Mutations in a minibinder against the Oenococcus oeni head-tail connector protein

The target was the head-tail connector protein of Oenococcus oeni.

Target sequence: MADDSAVTPVAPVTPAIMQDYLKVEADESVLQDLITTSEIETQNAINSDIPLTVYRTYSVFNQAVKTLVDFLYFSRGDQSDQKVAYPLSYQFLLNNLRWKVLNDYII

Starting minibinder sequence: SEEIREKIKRIAELYELIGEAFEDELIKETVKDLGKDAANVILKRGSISKKLVERQVAFVREYFSEKNPEAAKEAIEILESFQ

Backbone model:
Amino acid sequence: MADDSAVTPVAPVTPAIMQDYLKVEADESVLQDLITTSEIETQNAINSDIPLTVYRTYSVFNQAVKTLVDFLYFSRGDQSDQKVAYPLSYQFLLNNLRWKVLNDYII
Amino acid sequence: SEEIREKIKRIAELYELIGEAFEDELIKETVKDLGKDAANVILKRGSISKKLVERQVAFVREYFSEKNPEAAKEAIEILESFQ
């Protein structure tokens, strides 16, 4: 894939974006920690050798990160041992991203 | 080549049917987009790797089979035919 498919992408995630998306006034440092965690989690799920700067050019990656931050934010107070599955939307976005990245970077 | 075009057209069709079984609009759109992405990659390359086929079959089996078992079964058969 040589062509840029992100003409109107979901922009890379920032604390300000998440405050607006979640309709919260959460501390930016808390949101940034969740964003960092979600980006790395998503990267590791596909290929940790591809840098985050590349992933951020994919609208689907940014969408997946927003979805995971949303999930983690509203479940972060639950420190129980109870295992909570990630949302289906995240799983499906992740699979979509895998196809896009494999098309561009893996033979 | 016409056989490949028929197969990818059917895959996209099946993913649309599976997507309709979900109520969440984002999930519906994501499933349908996944079908289009898969079709485009296969069309562009003329083939797909055995590992990618196996991974996508596992995904369909895990997440789509309960929602639309007939469509999922057919999608798996088509995906496996590319090996």

All structures and effects on binding were predicted by computation, and none was measured.

Variant 1. F59I was predicted to diminish affinity relative to the starting design. In the binder's third helix, Phe59 had rested against target Phe92 and Asn95, but with isoleucine no reliable complex was obtained. A shorter side chain that branches near the backbone may have been unable to span those residues.

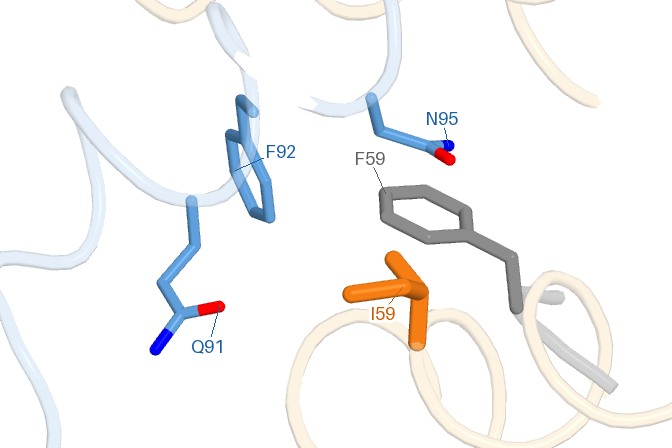
F59I near target Gln91, Phe92 and Asn95, with the old side chain gray, the new one orange and target residues blue. Dashes in these pictures mark polar contacts in a single prediction; the text goes by what most predictions agree on, which may be fewer bonds.

Variant 2. With R45K, the target was expected to find the binder an essentially unchanged partner. Binder Arg45, in the second helix, had hydrogen-bonded to the backbone of target Asn103, whereas lysine lay against target Leu102. A new backbone hydrogen bond between binder Thr30 and target Asn96 may have offset the loss. The mutation was not kept.

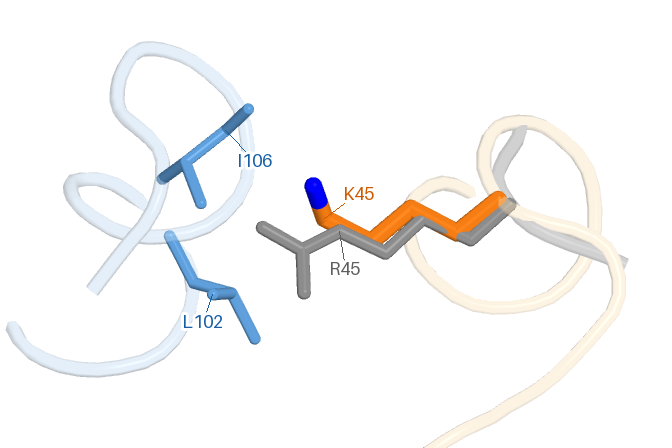
R45K near target Leu102 and Ile106, with the old binder superimposed on the new pose.

Variant 3. With D37Y, the modelled association seemed to hold. In the binder's second helix, Asp37 had formed a hydrogen bond to target Asn96 and a salt bridge with Lys100. Tyrosine instead packed against target Trp99 and Lys100, apparently an even trade of polar bonds for surface contact. The starting design remained the running best.

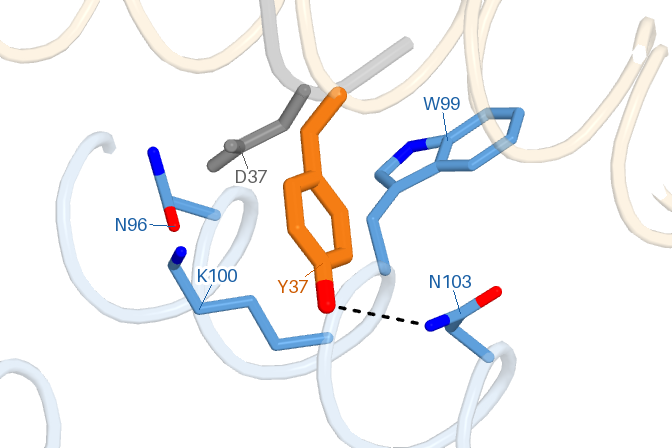
D37Y beside target Asn96, Trp99, Lys100 and Asn103.

Variant 4. The prediction for F22V read as a probable loss in affinity, and the mutation was dropped. Phe22 had reached from a binder loop to target Phe92, and the valine variant could not be placed with confidence. Valine was probably too short to replace that contact between aromatic rings.

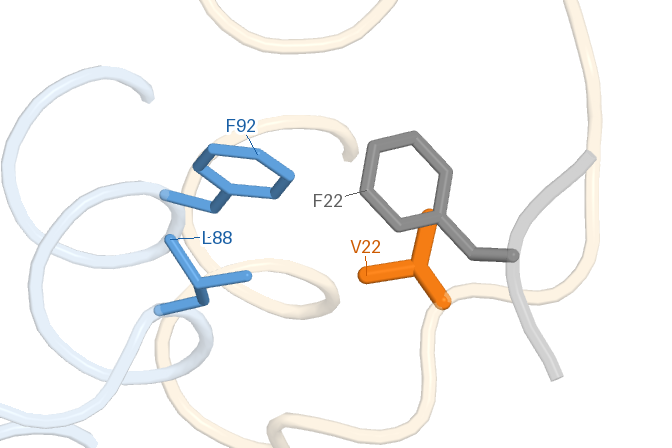
F22V near target Leu88 and Phe92, with the variant superimposed on the earlier pose.

Variant 5. For Q56E, the computed result was a large gain in binding, making this the running best. Like the glutamine before it, Glu56 in the binder's third helix hydrogen-bonded to target Asn95 and Trp99 and lay against the tryptophan, so the contacts alone did not explain the gain. A carboxylate may have accepted stronger hydrogen bonds, and its charge may have suited a target helix bearing Arg98 and Lys100.

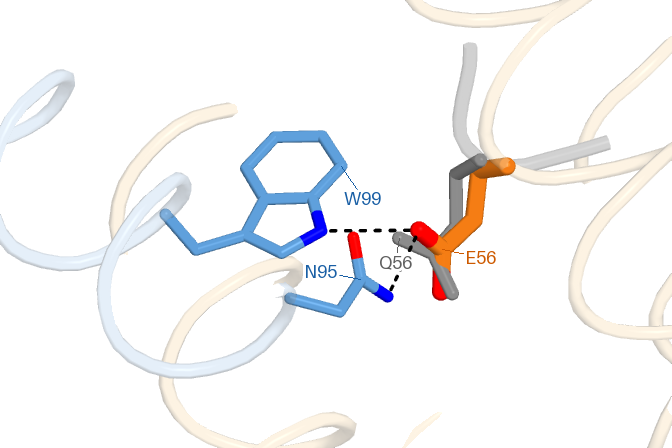
Q56E beside target Asn95 and Trp99.

Variant 6. For F22Y+L34V+A38G+F59L, the predicted change in binding was a large decrease, and the set was discarded. Binder Phe22 and Phe59 had both touched target Phe92, while binder Leu34 had met target Asn95 and Asn96, and binder Ala38 target Trp99. No dependable pose remained. Reduced packing and a helix loosened by glycine were plausible causes, but no single mutation could be blamed.

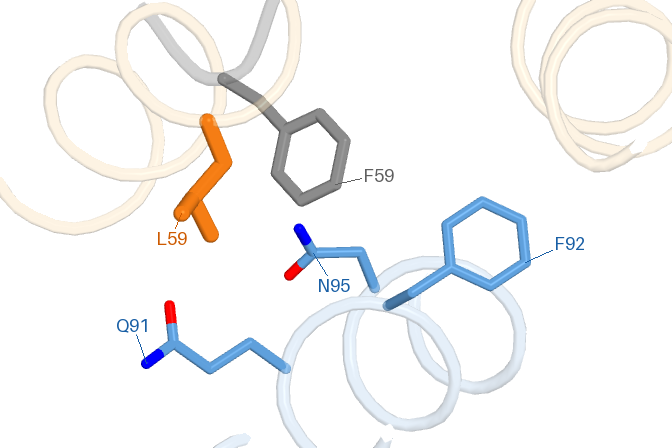
F59L, one of the four mutations, near target Gln91, Phe92 and Asn95.

Variant 7. L34T was predicted to enhance affinity and was carried forward. In the binder's second helix, Leu34 had pressed a hydrocarbon side chain against the polar target residues Asn95 and Asn96. The smaller threonine hydrogen-bonded to Asn96, which probably suited that surface better. Binder Asp33 also gained a hydrogen bond to target Asn96 and a salt bridge with Lys100, and binder Phe59 reached target Gln91, although binder Asp37 lost its packing against Lys100.

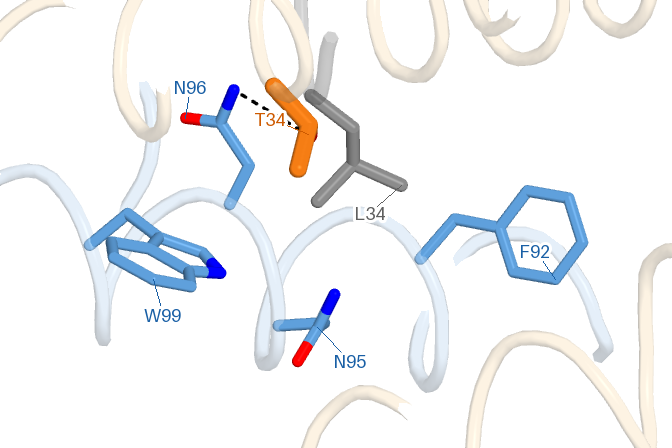
L34T among target Phe92, Asn95, Asn96 and Trp99.

Variant 8. D33P+K44G+R45F+F64D was expected to make the binder a far looser partner, and was set aside. Binder Asp33 had bonded to target Asn96 and Lys100, and binder Lys44 to target Asn103. Binder Arg45 and Phe64 had leaned on target Ile106 and Phe92, respectively. The variant yielded no trustworthy complex. Proline and glycine could have destabilized the second helix, and aspartate was an unlikely match for an aromatic ring, but these effects were not separated.

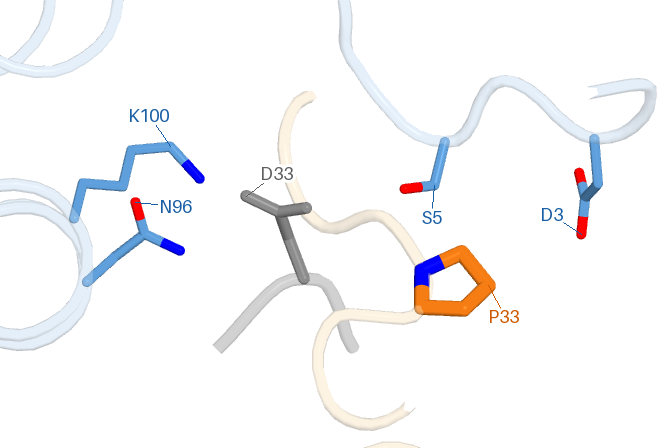
D33P near target Asp3, Ser5, Asn96 and Lys100, with the variant superimposed on the earlier pose.

Variant 9. With F82L, the predicted association stayed about level. Neither residue at this position in the binder's fourth helix made lasting contact with the target, which probably explained the tolerance. Binder Ile27 lost its contact with target Leu88 at no evident cost. Phenylalanine was retained.

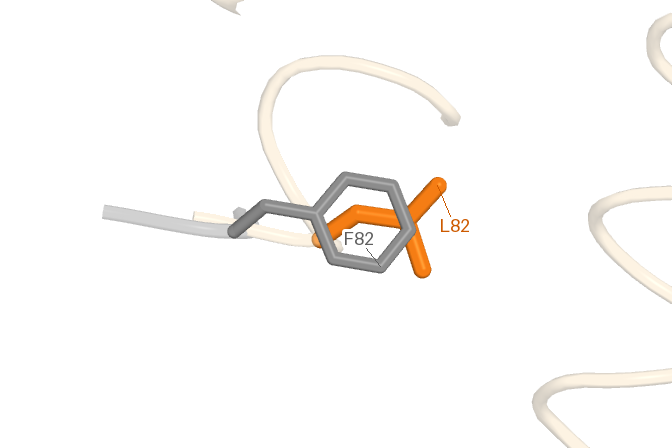
F82L, with no target residue near enough to be shown.

Variant 10. I48L probably made no real difference to affinity, according to the prediction. Ile48, in a binder loop, had only grazed target Trp99. Leucine settled against that ring, as did binder Thr34, but the added packing was not enough to displace the running best.

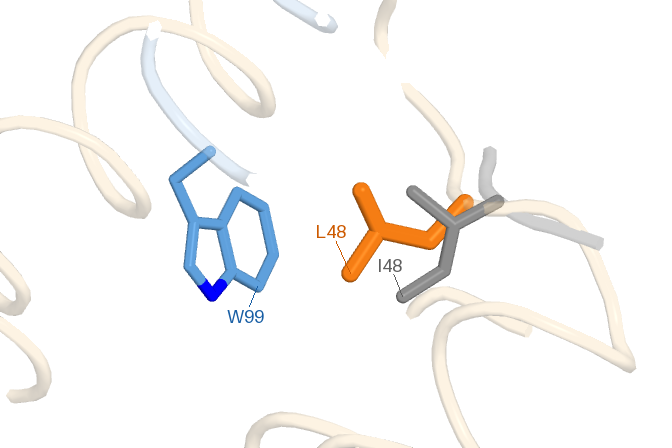
I48L beside target Trp99.

Variant 11. For I27E+D37T+I48L+L52I, computed binding showed a gain over the running best, and all four mutations were kept. In the binder's second helix, Glu27 preserved the contacts of isoleucine with target Leu88, Ser89 and Phe92, while Thr37 exchanged the polar bonds of aspartate for packing against target Trp99 and Lys100. Binder Leu48 again met Trp99, and Ile52 in the third helix touched target Trp99 and Leu102 as leucine had. Binder Thr34 also reached Trp99, and binder Asn40 gained a hydrogen bond to target Asn103. Fuller enclosure of the tryptophan may have helped, but I48L alone had been neutral and the other mutations were not isolated.

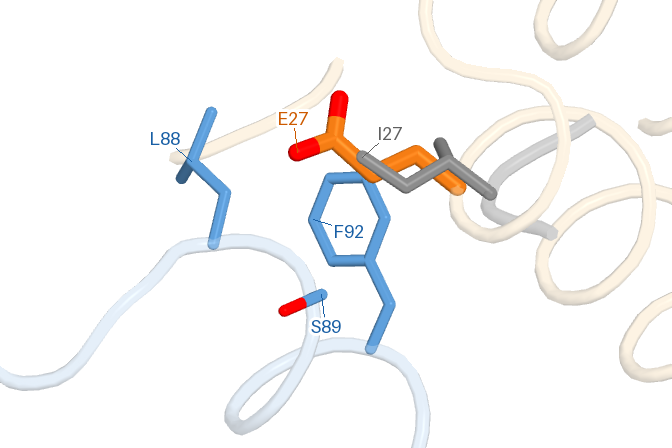
I27E, one of the four mutations, beside target Leu88, Ser89 and Phe92.

Variant 12. For N40S, the predicted change in binding was negligible. Serine maintained the hydrogen bond from the binder's second helix to target Asn103, suggesting that either small polar side chain could serve. Asparagine stayed in place.

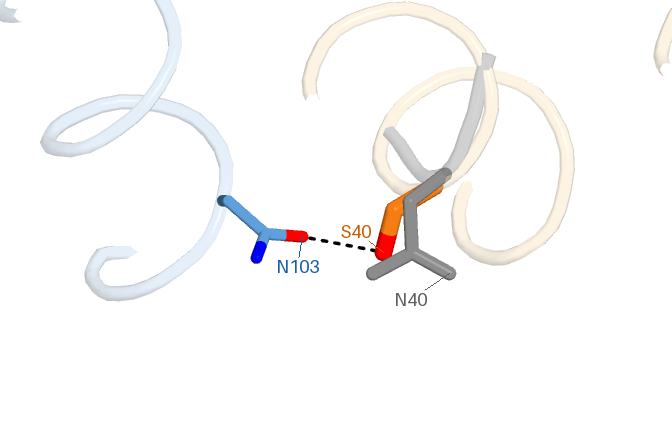
N40S beside target Asn103.

Variant 13. F59M seemed to leave the modelled affinity intact, and was not adopted. Binder Met59 gave up the contact with target Gln91 but held those with Phe92 and Asn95. Set beside the isoleucine result, this suggested that reach and shape mattered more here than an aromatic ring.

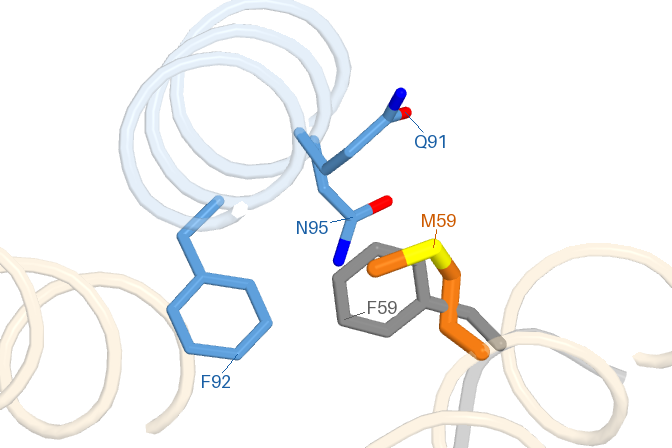
F59M near target Gln91, Phe92 and Asn95.

Variant 14. With T34L, the target was predicted to find the binder a much looser partner, so threonine stayed. Leucine packed against target Asn95, Asn96 and Trp99 but could not supply the hydrogen bond to Asn96. Binder Thr30 also lost contact with Asn96, and binder Asn40 its bond to target Asn103. Binder Leu26 shifted from target Leu93 to Ser89, and binder Thr37 gained a hydrogen bond to target Lys100. The exchange had now favored threonine in both directions, probably for its hydroxyl and smaller size.

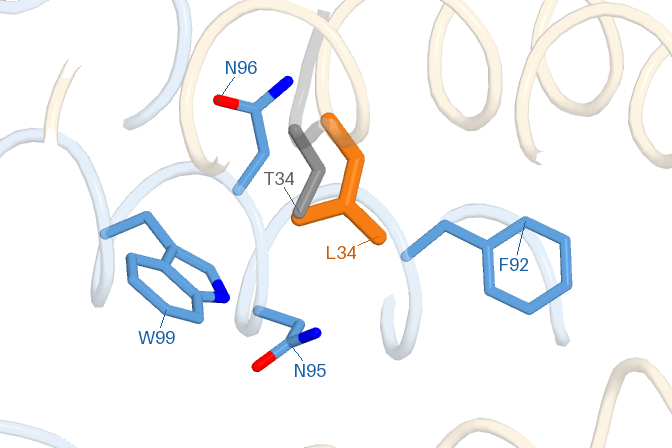
T34L among target Phe92, Asn95, Asn96 and Trp99.

Variant 15. With R55W, the computed association deteriorated sharply, and the mutation was rejected. Arg55, in the binder's third helix, had lain against target Arg98 despite their like charges. Tryptophan merely brushed target Asn95, and the binder adopted a different pose. Arginines can stack, so their packing may have outweighed the repulsion, or the bulky indole may not have fitted the original arrangement.

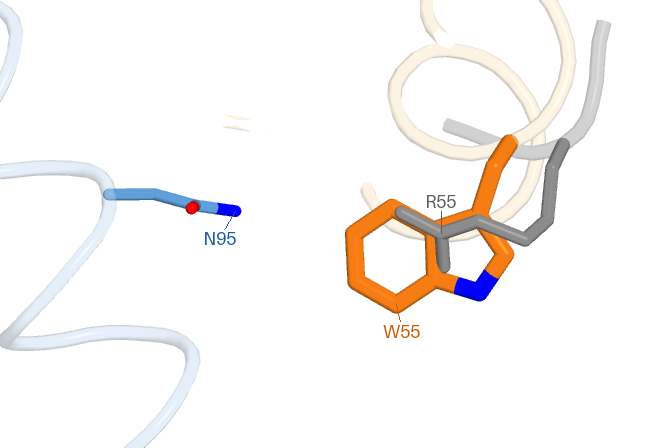
R55W near target Asn95, with the old binder superimposed on the new pose.

Variant 16. The prediction for I52W read as no real change in affinity. Binder Trp52 kept the contacts with target Trp99 and Leu102 and added Arg98, while binder Leu79 reached Trp99. Loss of the hydrogen bond between binder Asn40 and target Asn103 may have cancelled any benefit. Isoleucine was retained.

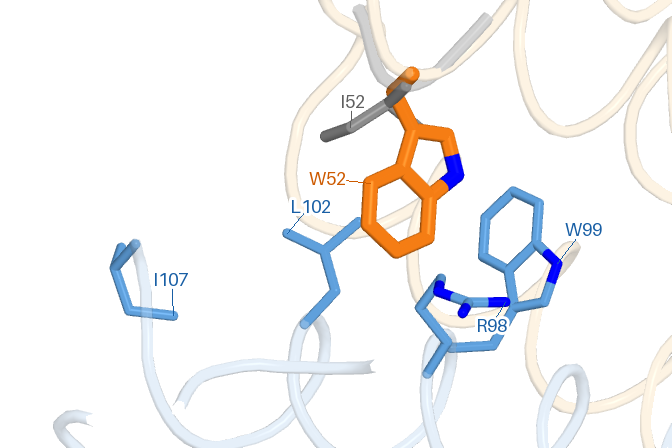
I52W among target Arg98, Trp99, Leu102 and Ile107.

The best design overall was variant 11, which carried I27E+L34T+D37T+I48L+L52I+Q56E. Its interface was modelled with confidence, and its predicted binding ranked far above that of the start.

Final sequence: SEEIREKIKRIAELYELIGEAFEDELEKETVKDTGKTAANVILKRGSLSKKIVEREVAFVREYFSEKNPEAAKEAIEILESFQ

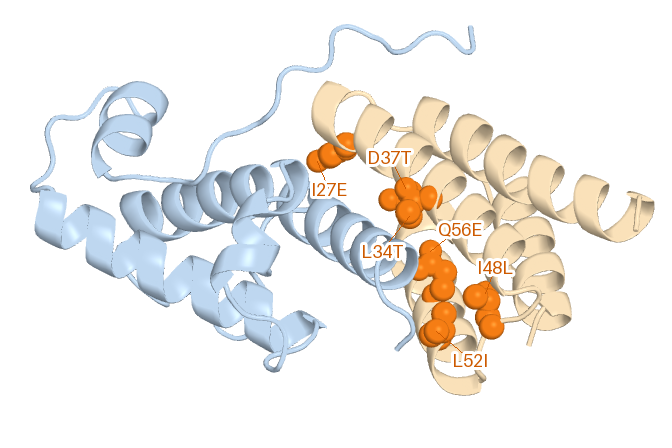
The final complex, with the target pale blue, the binder pale orange and side chains that differ from the start as orange spheres.

The predictions favored a binder whose second and third helices covered target Phe92 and Trp99 while hydrogen-bonding to the neighboring asparagines. The clearest preferences were glutamate at binder position 56, facing target Asn95 and Trp99, and threonine at 34, facing target Asn96. Around Phe92, they favored phenylalanine at binder position 22 and a nonpolar side chain with enough reach, phenylalanine or methionine, at 59. Binder Glu27, Thr37, Leu48 and Ile52 were supported only as a group, and positions 37, 40, 45, 48, 52 and 82 each tolerated a single substitution. The predictions argued against valine at 22, leucine at 34, tryptophan in place of Arg55 and isoleucine at 59. Less directly, the combined mutations cautioned against proline or glycine in the second helix and aspartate in place of binder Phe64.